# Reading a nanobody interface with RidA

The target was the bacterial enamine deaminase RidA: MERRSYAVADGTYAQAAEIREPRRLLFVSGQVPADAEGEVPAGFRDQCALAWRNVGAQLEAAGMAYEHLVKVTVYLARREDRELAREVRQQVLGRLAHPPALTVVVVEIYDGAWLLEIEAIAAA

The starting binder was a nanobody (VHH): QVQLVESGGGLVQAGGSLRLSCAASGFALDFRVVAWYRQAPGKQRELVAAISIRDTTNYADFVKGRFTISRGNAKNTVYLQMNSLSVEDTAVYYCATIASMGPDAEVFYWGQGTQVTVSS

Predicted structure:
């Protein structure tokens, strides 16, 4: 599998991500900021970290890691959380050799307690 | 710059204990599957222990009951507590981030290694 990331920004996302000849594609359902017991942290930072951890858990179950991400979509409940969402993403991902393409939008999320949701596509 | 740095190796008498540390910079280590490997002279590098993102652990058969992998309370560190050391444990020990919990997992980053020498 060959990977290219075009016009990389801040080391954690690219303007485009190209995959050629993948053996596997993984589609990660939107991960919500709830733990295995269904508990949702009160603050955005903890919710954001938890949603990312849940993405990581799905990747691990498939024998993949954040390094395999090709596309990430972050759904935010509130516009004011966008900078903190960026900070948490940078802490989680660090500087990737091949950053994913990224979309971040503000939407109405169907559970009022959830301040975000993260879906993703990975390839290997 | 992404780095993994091991420390805590050294010379120890058989039956003794050592605690190895792996510190990461450039990314959050608690969002990675982390493993310890070792390589003795003339042997291939082999998995010792791994810890998942959800803190599930896995150990090679040869280390059962003697070694413990854990995440540190201090940020961005993973430990290997090694007890009841024997001469056969003499090796360079490496920290790594890996894709999954298993001996054949893809490795993304390696540390530089730390020497453990067990004297009889």
């Amino acid at each position: 599998m060959e990977r290219r990331s075009y016009a990389v920004a801040d080391g954690t996302y690219a303007q485009a991500a190209e995959i050629r000849e993948p053996r596997r594609l993984l589609f990660v359902s939107g991960q919500v900021p709830a733990d295995a017991e269904g508990e949702v942290p009160a603050g955005f930072r903890d919710q954001c970290a938890l949603a990312w951890r849940n993405v990581g858990a799905q990747l691990e179950a498939a024998g993949m890691a954040y390094e395999h991400l090709v596309k990430v979509t972050v759904y935010l409940a509130r516009r004011e959380d966008r900078e903190l969402a960026r900070e948490v993403r940078q802490q989680v991902l660090g500087r990737l050799a091949h950053p994913p393409a990224l979309t971040v939008v503000v939407v109405e999320i169907y559970d009022g307690a959830w301040l975000l949701e993260i879906e993703a596509i990975a390839a290997a | 710059q992404v780095q993994l740095v091991e420390s805590g190796g050294g010379l120890v008498q058989a039956g003794g204990s050592l605690r190895l540390s792996c510190a990461a910079s450039g990314f959050a280590l608690d969002f990675r599957v982390v493993a310890w490997y070792r390589q003795a002279p003339g042997k291939q590098r082999e998995l010792v222990a791994a810890i998942s993102i959800r803190d599930t652990t896995n150990y090679a058969d040869f280390v059962k009951g003697r070694f413990t992998i854990s995440r540190g309370n201090a940020k961005n560190t993973v430990y290997l507590q090694m007890n009841s050391l024997s001469v056969e444990d003499t090796a360079v020990y490496y920290c790594a981030t890996i894709a999954s919990m298993g001996p054949d997992a893809e490795v993304f980053y390696w540390g530089q290694g730390t020497q453990v020498t067990v004297s009889s």

Residues are numbered sequentially along each chain, without an antibody numbering scheme. The site comprised a target helix carrying A49 through E60, the stretch from G63 to H68, and a helix end and loop around V92. The binder's CDR1 reached across all three, CDR2 met the first helix, and CDR3 lay along the middle stretch. All structures and binding outcomes here were computed, and only experiments could confirm them.

## CDR1 and CDR3 across the site

The first candidate carried D30Y in CDR1, where the aspartate's backbone had hydrogen-bonded to target R53. Predicted affinity rose relative to the starting design, and this became the current lead. Tyrosine kept the backbone bond and also rested against target R53, while binder A28 gained contact with target Q91. An aromatic ring offers arginine a broad surface, which probably helped.

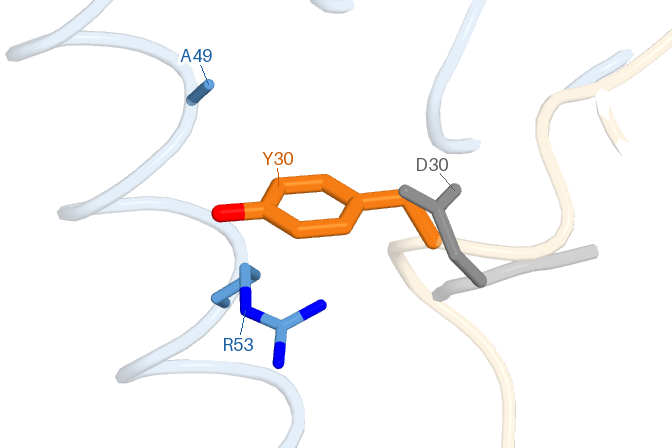
D30Y near target A49 and R53, with the old side chain gray, the new one orange and target residues blue. Only one of the repeated predictions is pictured each time, with dashes for its possible hydrogen bonds; some don't hold up in repeat predictions, and the text doesn't count them.

Next came A28T+F108H. Binder A28 had touched target Q91 and shared a backbone hydrogen bond with it, while F108 in CDR3 had covered target A65, E67 and H68. In silico, affinity declined sharply relative to the current lead. Threonine added a hydrogen bond to the backbone of target Q91, but histidine lost touch with target H68. The smaller, more polar ring may have been costly, although neither change was tested alone.

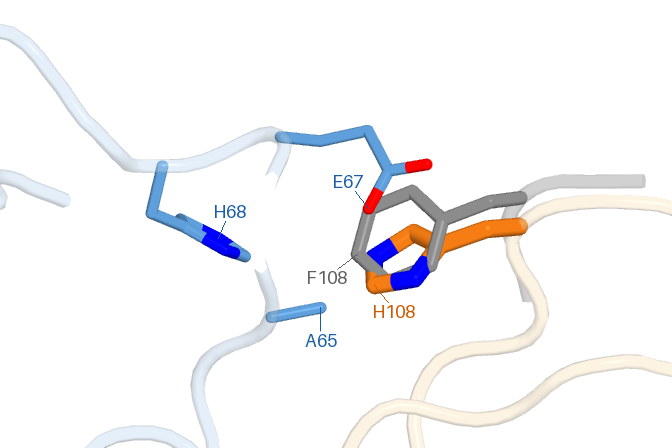
F108H beside target A65, E67 and H68.

R32K replaced an arginine that had leaned on target Y66, formed a salt bridge with E67 and hydrogen-bonded to the backbone of V92 and L93. The candidate was predicted to bind far less strongly than the current lead. Lysine preserved the packing and salt bridge but lost the backbone bonds, suggesting that positive charge alone was insufficient here.

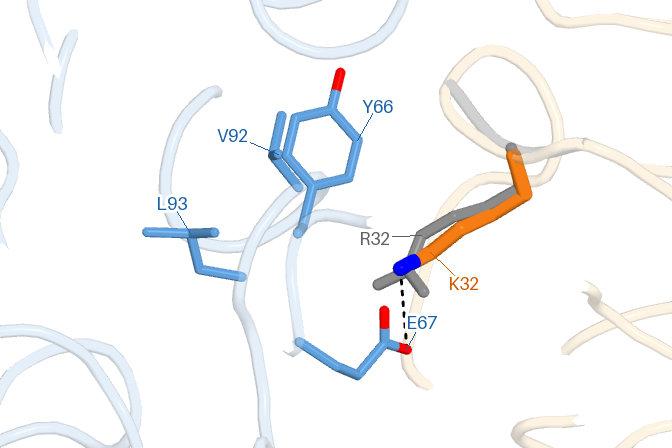
R32K with target Y66, E67, V92 and L93.

A28D+A99T altered two alanines, which had contacted target Q91 and M64, respectively. Modelled in complex with RidA, the candidate seemed a stronger binder, and both changes were carried forward. D28 retained only the backbone bond to target Q91, and T99 still met target M64. Binder I53 gained contact with target A57, while binder E106 lost its hydrogen bond to target H68. These contacts did not clearly explain the gain.

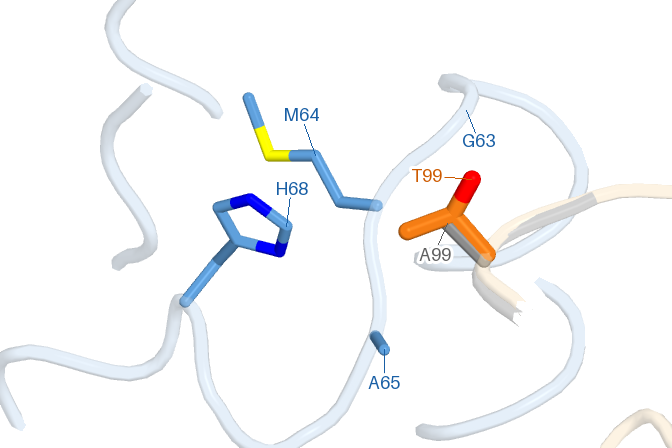
A99T among target G63, M64, A65 and H68.

Y30D+T99A restored two starting residues, replacing the tyrosine against target R53 and the threonine against target M64. The model suggested that this greatly hindered recognition. A99 still met target M64, but D30 only grazed target R53, and binder F31 lost its backbone bond to target Y66 and its contact with Q91. The result fitted the earlier benefit of tyrosine, though the threonine may also have mattered.

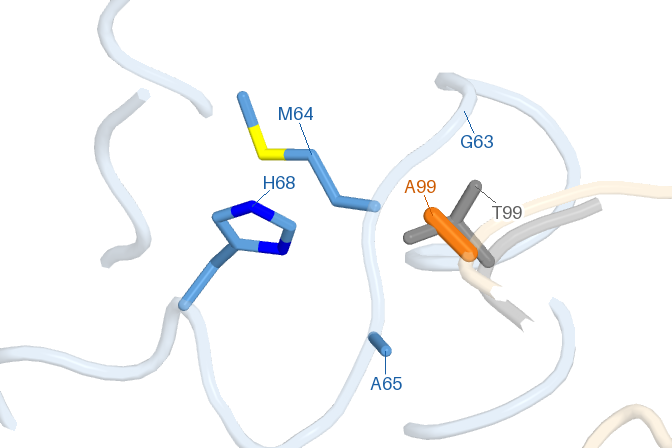
T99A among target G63, M64, A65 and H68.

## CDR2 and CDR1 along the first helix

In D28L+S52K, the aspartate had been bonded to target Q91 through its backbone, and the CDR2 serine had scarcely reached target E60. Predicted affinity fell steeply relative to the current lead. Leucine settled against target Q91 and lysine against E60, without a salt bridge. Meanwhile, binder F31 lost its bond to target Y66 and contact with Q91, and binder I53 left target A57. The larger side chains may have unsettled their neighbours.

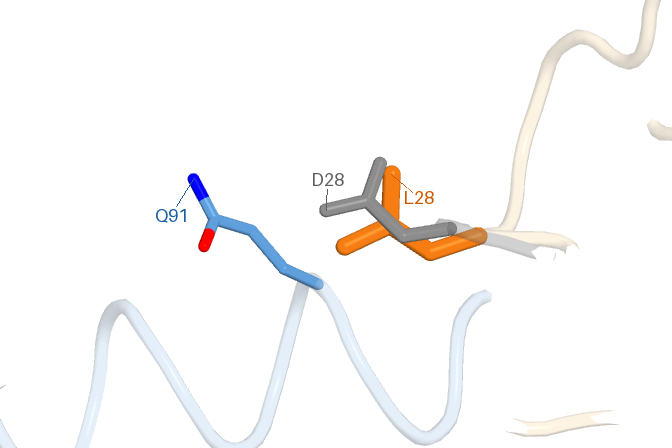
D28L beside target Q91.

R54H+D55G changed adjacent CDR2 residues: R54 had rested on target A57, and D55 had formed a salt bridge with target R53. Computed affinity dropped far below that of the current lead. Histidine kept the contact, but glycine made no lasting one. Although binder framework residue R71 no longer sat near the like charge of target R53, losing the salt bridge and loosening the loop plausibly outweighed that relief.

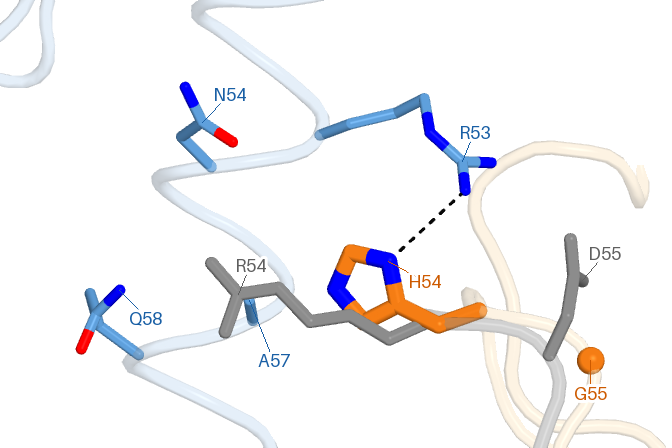
R54H+D55G with target R53, N54, A57 and Q58.

V33H replaced a CDR1 valine that had lain against target E60. The candidate was expected to bind much less strongly than the current lead. Histidine kept that contact, reached target A65 and hydrogen-bonded to the backbone of M64. However, binder F31 lost contact with target A49 and its bond to Y66, and binder R32 also left target Y66. The new contacts apparently came at the expense of more valuable ones.

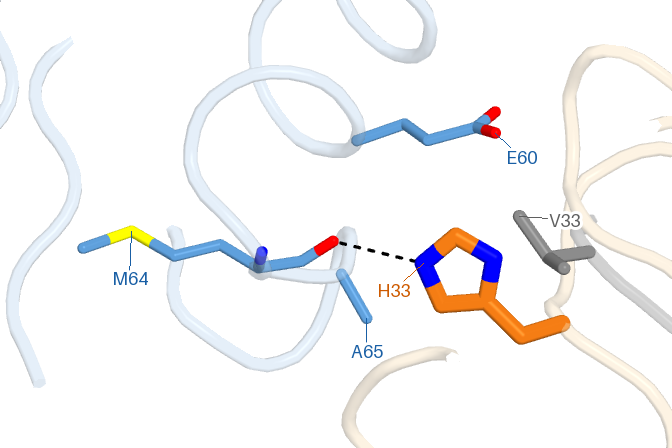
V33H with target E60, M64 and A65.

G26V+F31P paired an edge position with a central one. Binder G26 had skimmed target Q90 and G94, whereas F31 had nestled among target A49, W52, R53, Y66, Q91 and V92. In the modelled complex, the candidate seemed a weaker binder. Valine remained peripheral, and proline lost target A49, W52 and Q91, probably because its small ring could not fill the same space.

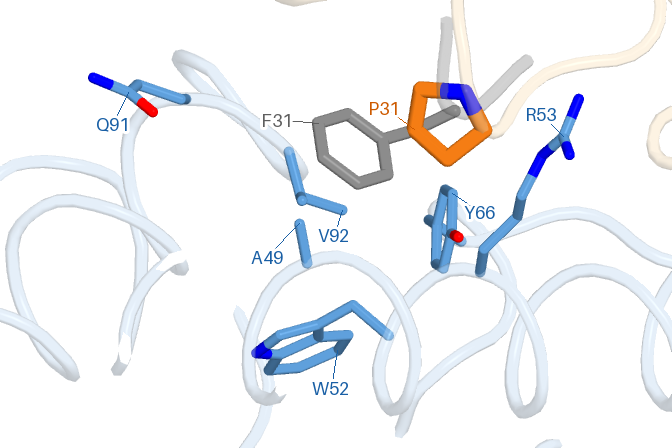
F31P among target A49, W52, R53, Y66, Q91 and V92.

I53F enlarged a CDR2 residue that had touched target R53, G56 and A57, with backbone hydrogen bonds to target R53 and E60. The model indicated much poorer recognition. Phenylalanine extended its packing to target E60 and Y66, but binder F31 lost its bond to target Y66, and binder R54 left target A57. The ring may have been too bulky to sit so close to the helix.

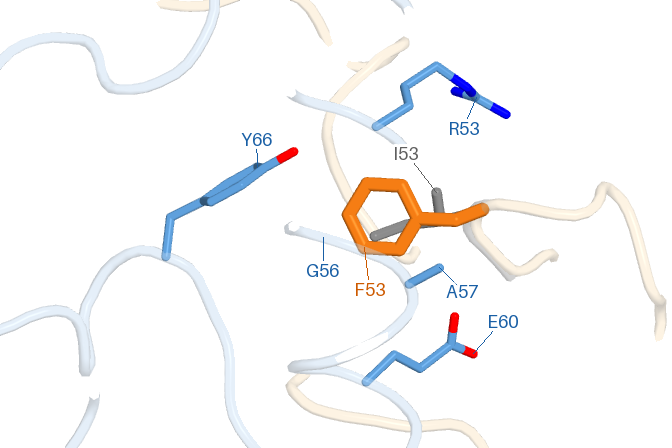
I53F with target R53, G56, A57, E60 and Y66.

## Around target E67

I98T+F108M changed two CDR3 residues. I98 had made no stable target contact, while F108 had covered target A65, E67 and H68. Predicted affinity rose, and this candidate became the current lead. Methionine kept those contacts, T98 brushed target A65, and binder Y109 gained a hydrogen bond to target E67. A flexible hydrophobic side chain may have let the neighbouring tyrosine settle, but the credit could not be divided between the changes.

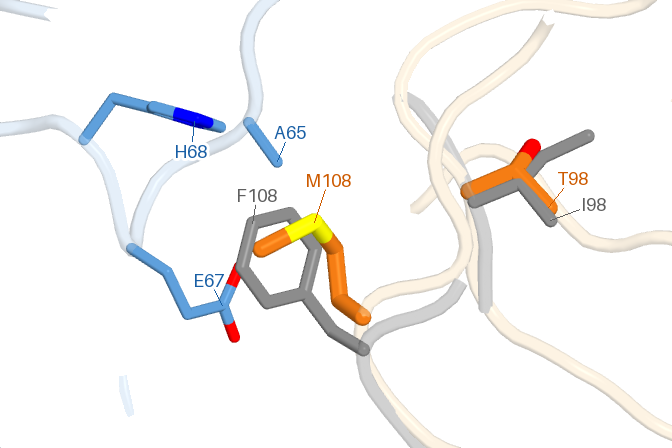
I98T+F108M beside target A65, E67 and H68.

R32Y+M108A replaced the arginine linking target Y66, E67, V92 and L93, and the methionine over target A65, E67 and H68. In silico, affinity declined greatly relative to the current lead. Tyrosine met target Y66 and R95 and bonded to the V92 backbone, but lost E67 and L93. Alanine hardly reached the target, and binder Y109 lost its hydrogen bond. Weakening both loops' contacts together was the likely cost.

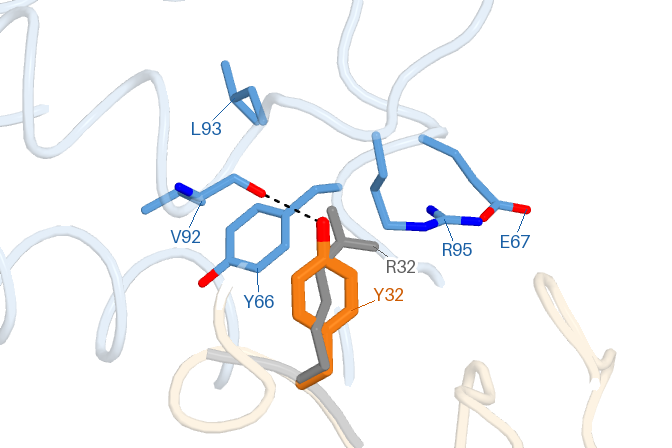
R32Y with target Y66, E67, V92, L93 and R95.

## Around target R53

F31W+E106T altered the phenylalanine lodged between the target helices and a glutamate that had only grazed target H68. The candidate was predicted to bind far less strongly than the current lead. Tryptophan kept most of the ring's contacts, while threonine had no steady partner. Despite some new contacts nearby, backbone hydrogen bonds from binder D28, Y30, position 31 and I53 were lost, to target Q91, R53, Y66 and E60, respectively. The larger ring may have displaced the loops.

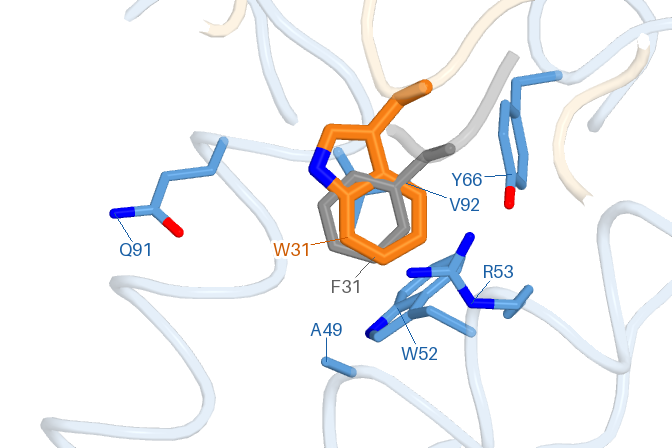
F31W among target A49, W52, R53, Y66, Q91 and V92.

I53R introduced a charge where isoleucine had lain against target R53 and G56. Modelled with RidA, the candidate seemed a much weaker binder. The new arginine formed a salt bridge with target E60 and bonded to the G56 backbone, but gave up packing against target R53 and the backbone bond to E60. Binder D55 also lost its salt bridge. A long cation beside the target's own arginine probably disturbed this arrangement.

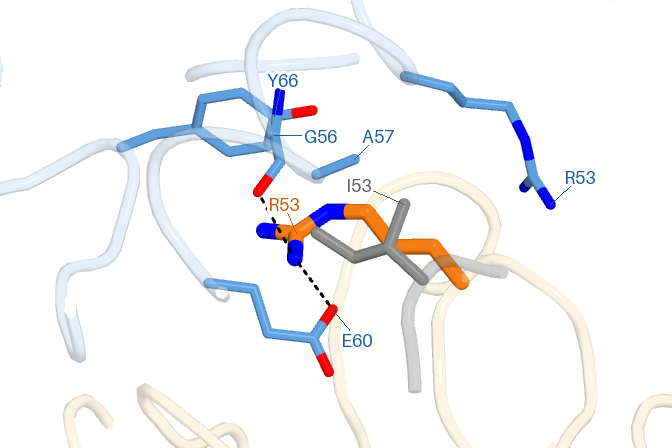
I53R with target R53, G56, A57, E60 and Y66.

## Target A65 to H68 and the neighbouring helices

In M101P+M108H, M101 had only brushed target E60, while M108 had spanned target A65, E67 and H68. The model suggested that the pair hindered recognition. Proline made closer contact with target E60, but histidine retained only target E67, and binder Y109 lost its hydrogen bond. Histidine again seemed to cover this patch poorly, although both tests included another change.

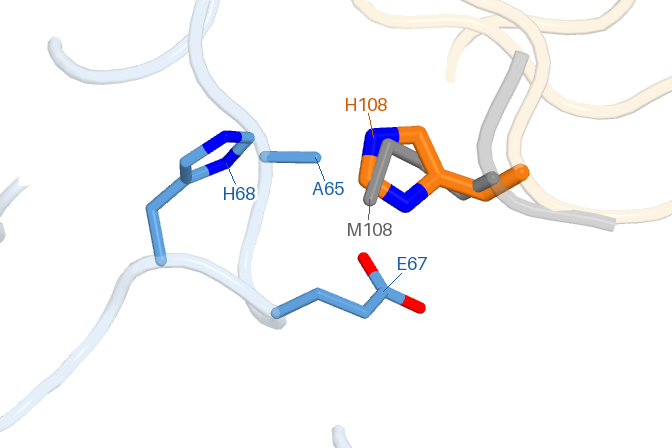
M108H beside target A65, E67 and H68.

R32H returned to the arginine that had engaged target Y66, E67 and the backbone of V92 and L93. Predicted affinity stayed about level, and the current lead was retained. Histidine kept the contact with target Y66 and the bond to V92, though the salt bridge, the L93 bond and binder Y109's bond disappeared. Set beside lysine, this suggested that reaching the target backbone mattered more than charge.

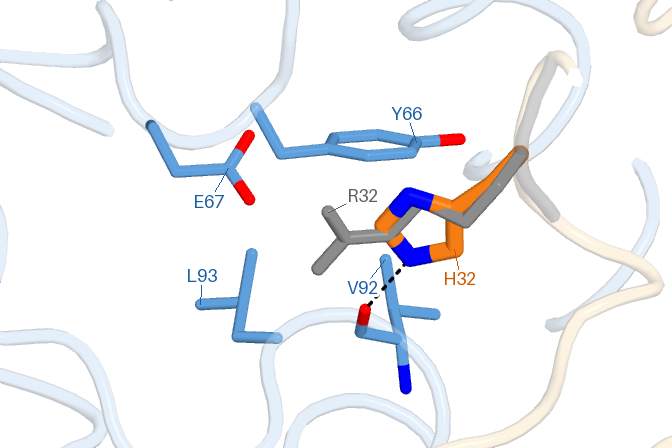
R32H with target Y66, E67, V92 and L93.

G26N+R32V changed the same arginine along with the glycine that had skimmed target Q90, G94 and R95. Computed affinity declined relative to the current lead. Asparagine stayed marginal, and valine, whose side chain cannot hydrogen-bond, kept only target Y66. Losing the bonds to the target backbone probably hurt, though the contacts did not explain why the decline was milder than with lysine.

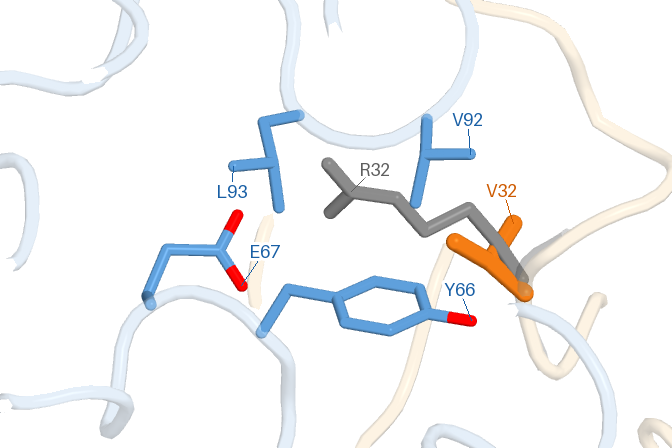
R32V with target Y66, E67, V92 and L93.

Y30F+I53L altered the tyrosine against target R53 and the isoleucine against target R53 and G56. The candidate was expected to bind about as strongly as the current lead, and was not carried forward. Phenylalanine reproduced tyrosine's contacts, suggesting that the hydroxyl was dispensable. Leucine kept the backbone bonds and lay against target G56 and A57, apparently an adequate fit.

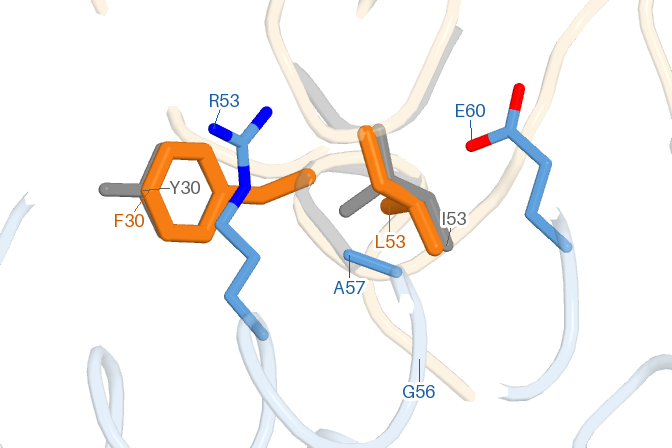
Y30F+I53L with target R53, G56, A57 and E60.

## The interface as a whole

The best design carried A28D+D30Y+I98T+A99T+F108M. It was predicted to bind far better than the starting nanobody, with a confidently modelled interface.

Its sequence was: QVQLVESGGGLVQAGGSLRLSCAASGFDLYFRVVAWYRQAPGKQRELVAAISIRDTTNYADFVKGRFTISRGNAKNTVYLQMNSLSVEDTAVYYCATTTSMGPDAEVMYWGQGTQVTVSS

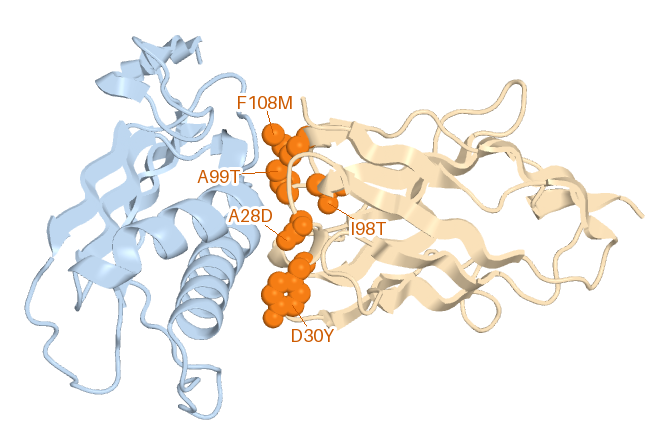
The final complex, with the target pale blue, the binder pale orange and side chains that differ from the start as orange spheres.

In CDR1, the predictions favoured an aromatic residue at binder position 30 against target R53, phenylalanine at 31 between the helices, and compact valine at 33. At binder position 32 they favoured arginine or histidine, both able to hydrogen-bond to the backbone of target V92. In CDR2, they favoured a medium aliphatic side chain at 53 and keeping D55, the partner of target R53.

In CDR3, the preferred arrangement had a sizeable hydrophobic residue at 108 over target A65, E67 and H68, with binder Y109 bonded to target E67. Binder T98 and M108 were favoured as a pair, as were D28 and T99, so their individual contributions remained uncertain.

The predictions argued against lysine at binder position 32, histidine at 33, and phenylalanine or arginine at 53. Paired changes also cast doubt on proline or tryptophan at 31 and histidine or alanine at 108. Added local contacts repeatedly failed to help when they disturbed F31 or the surrounding backbone hydrogen bonds.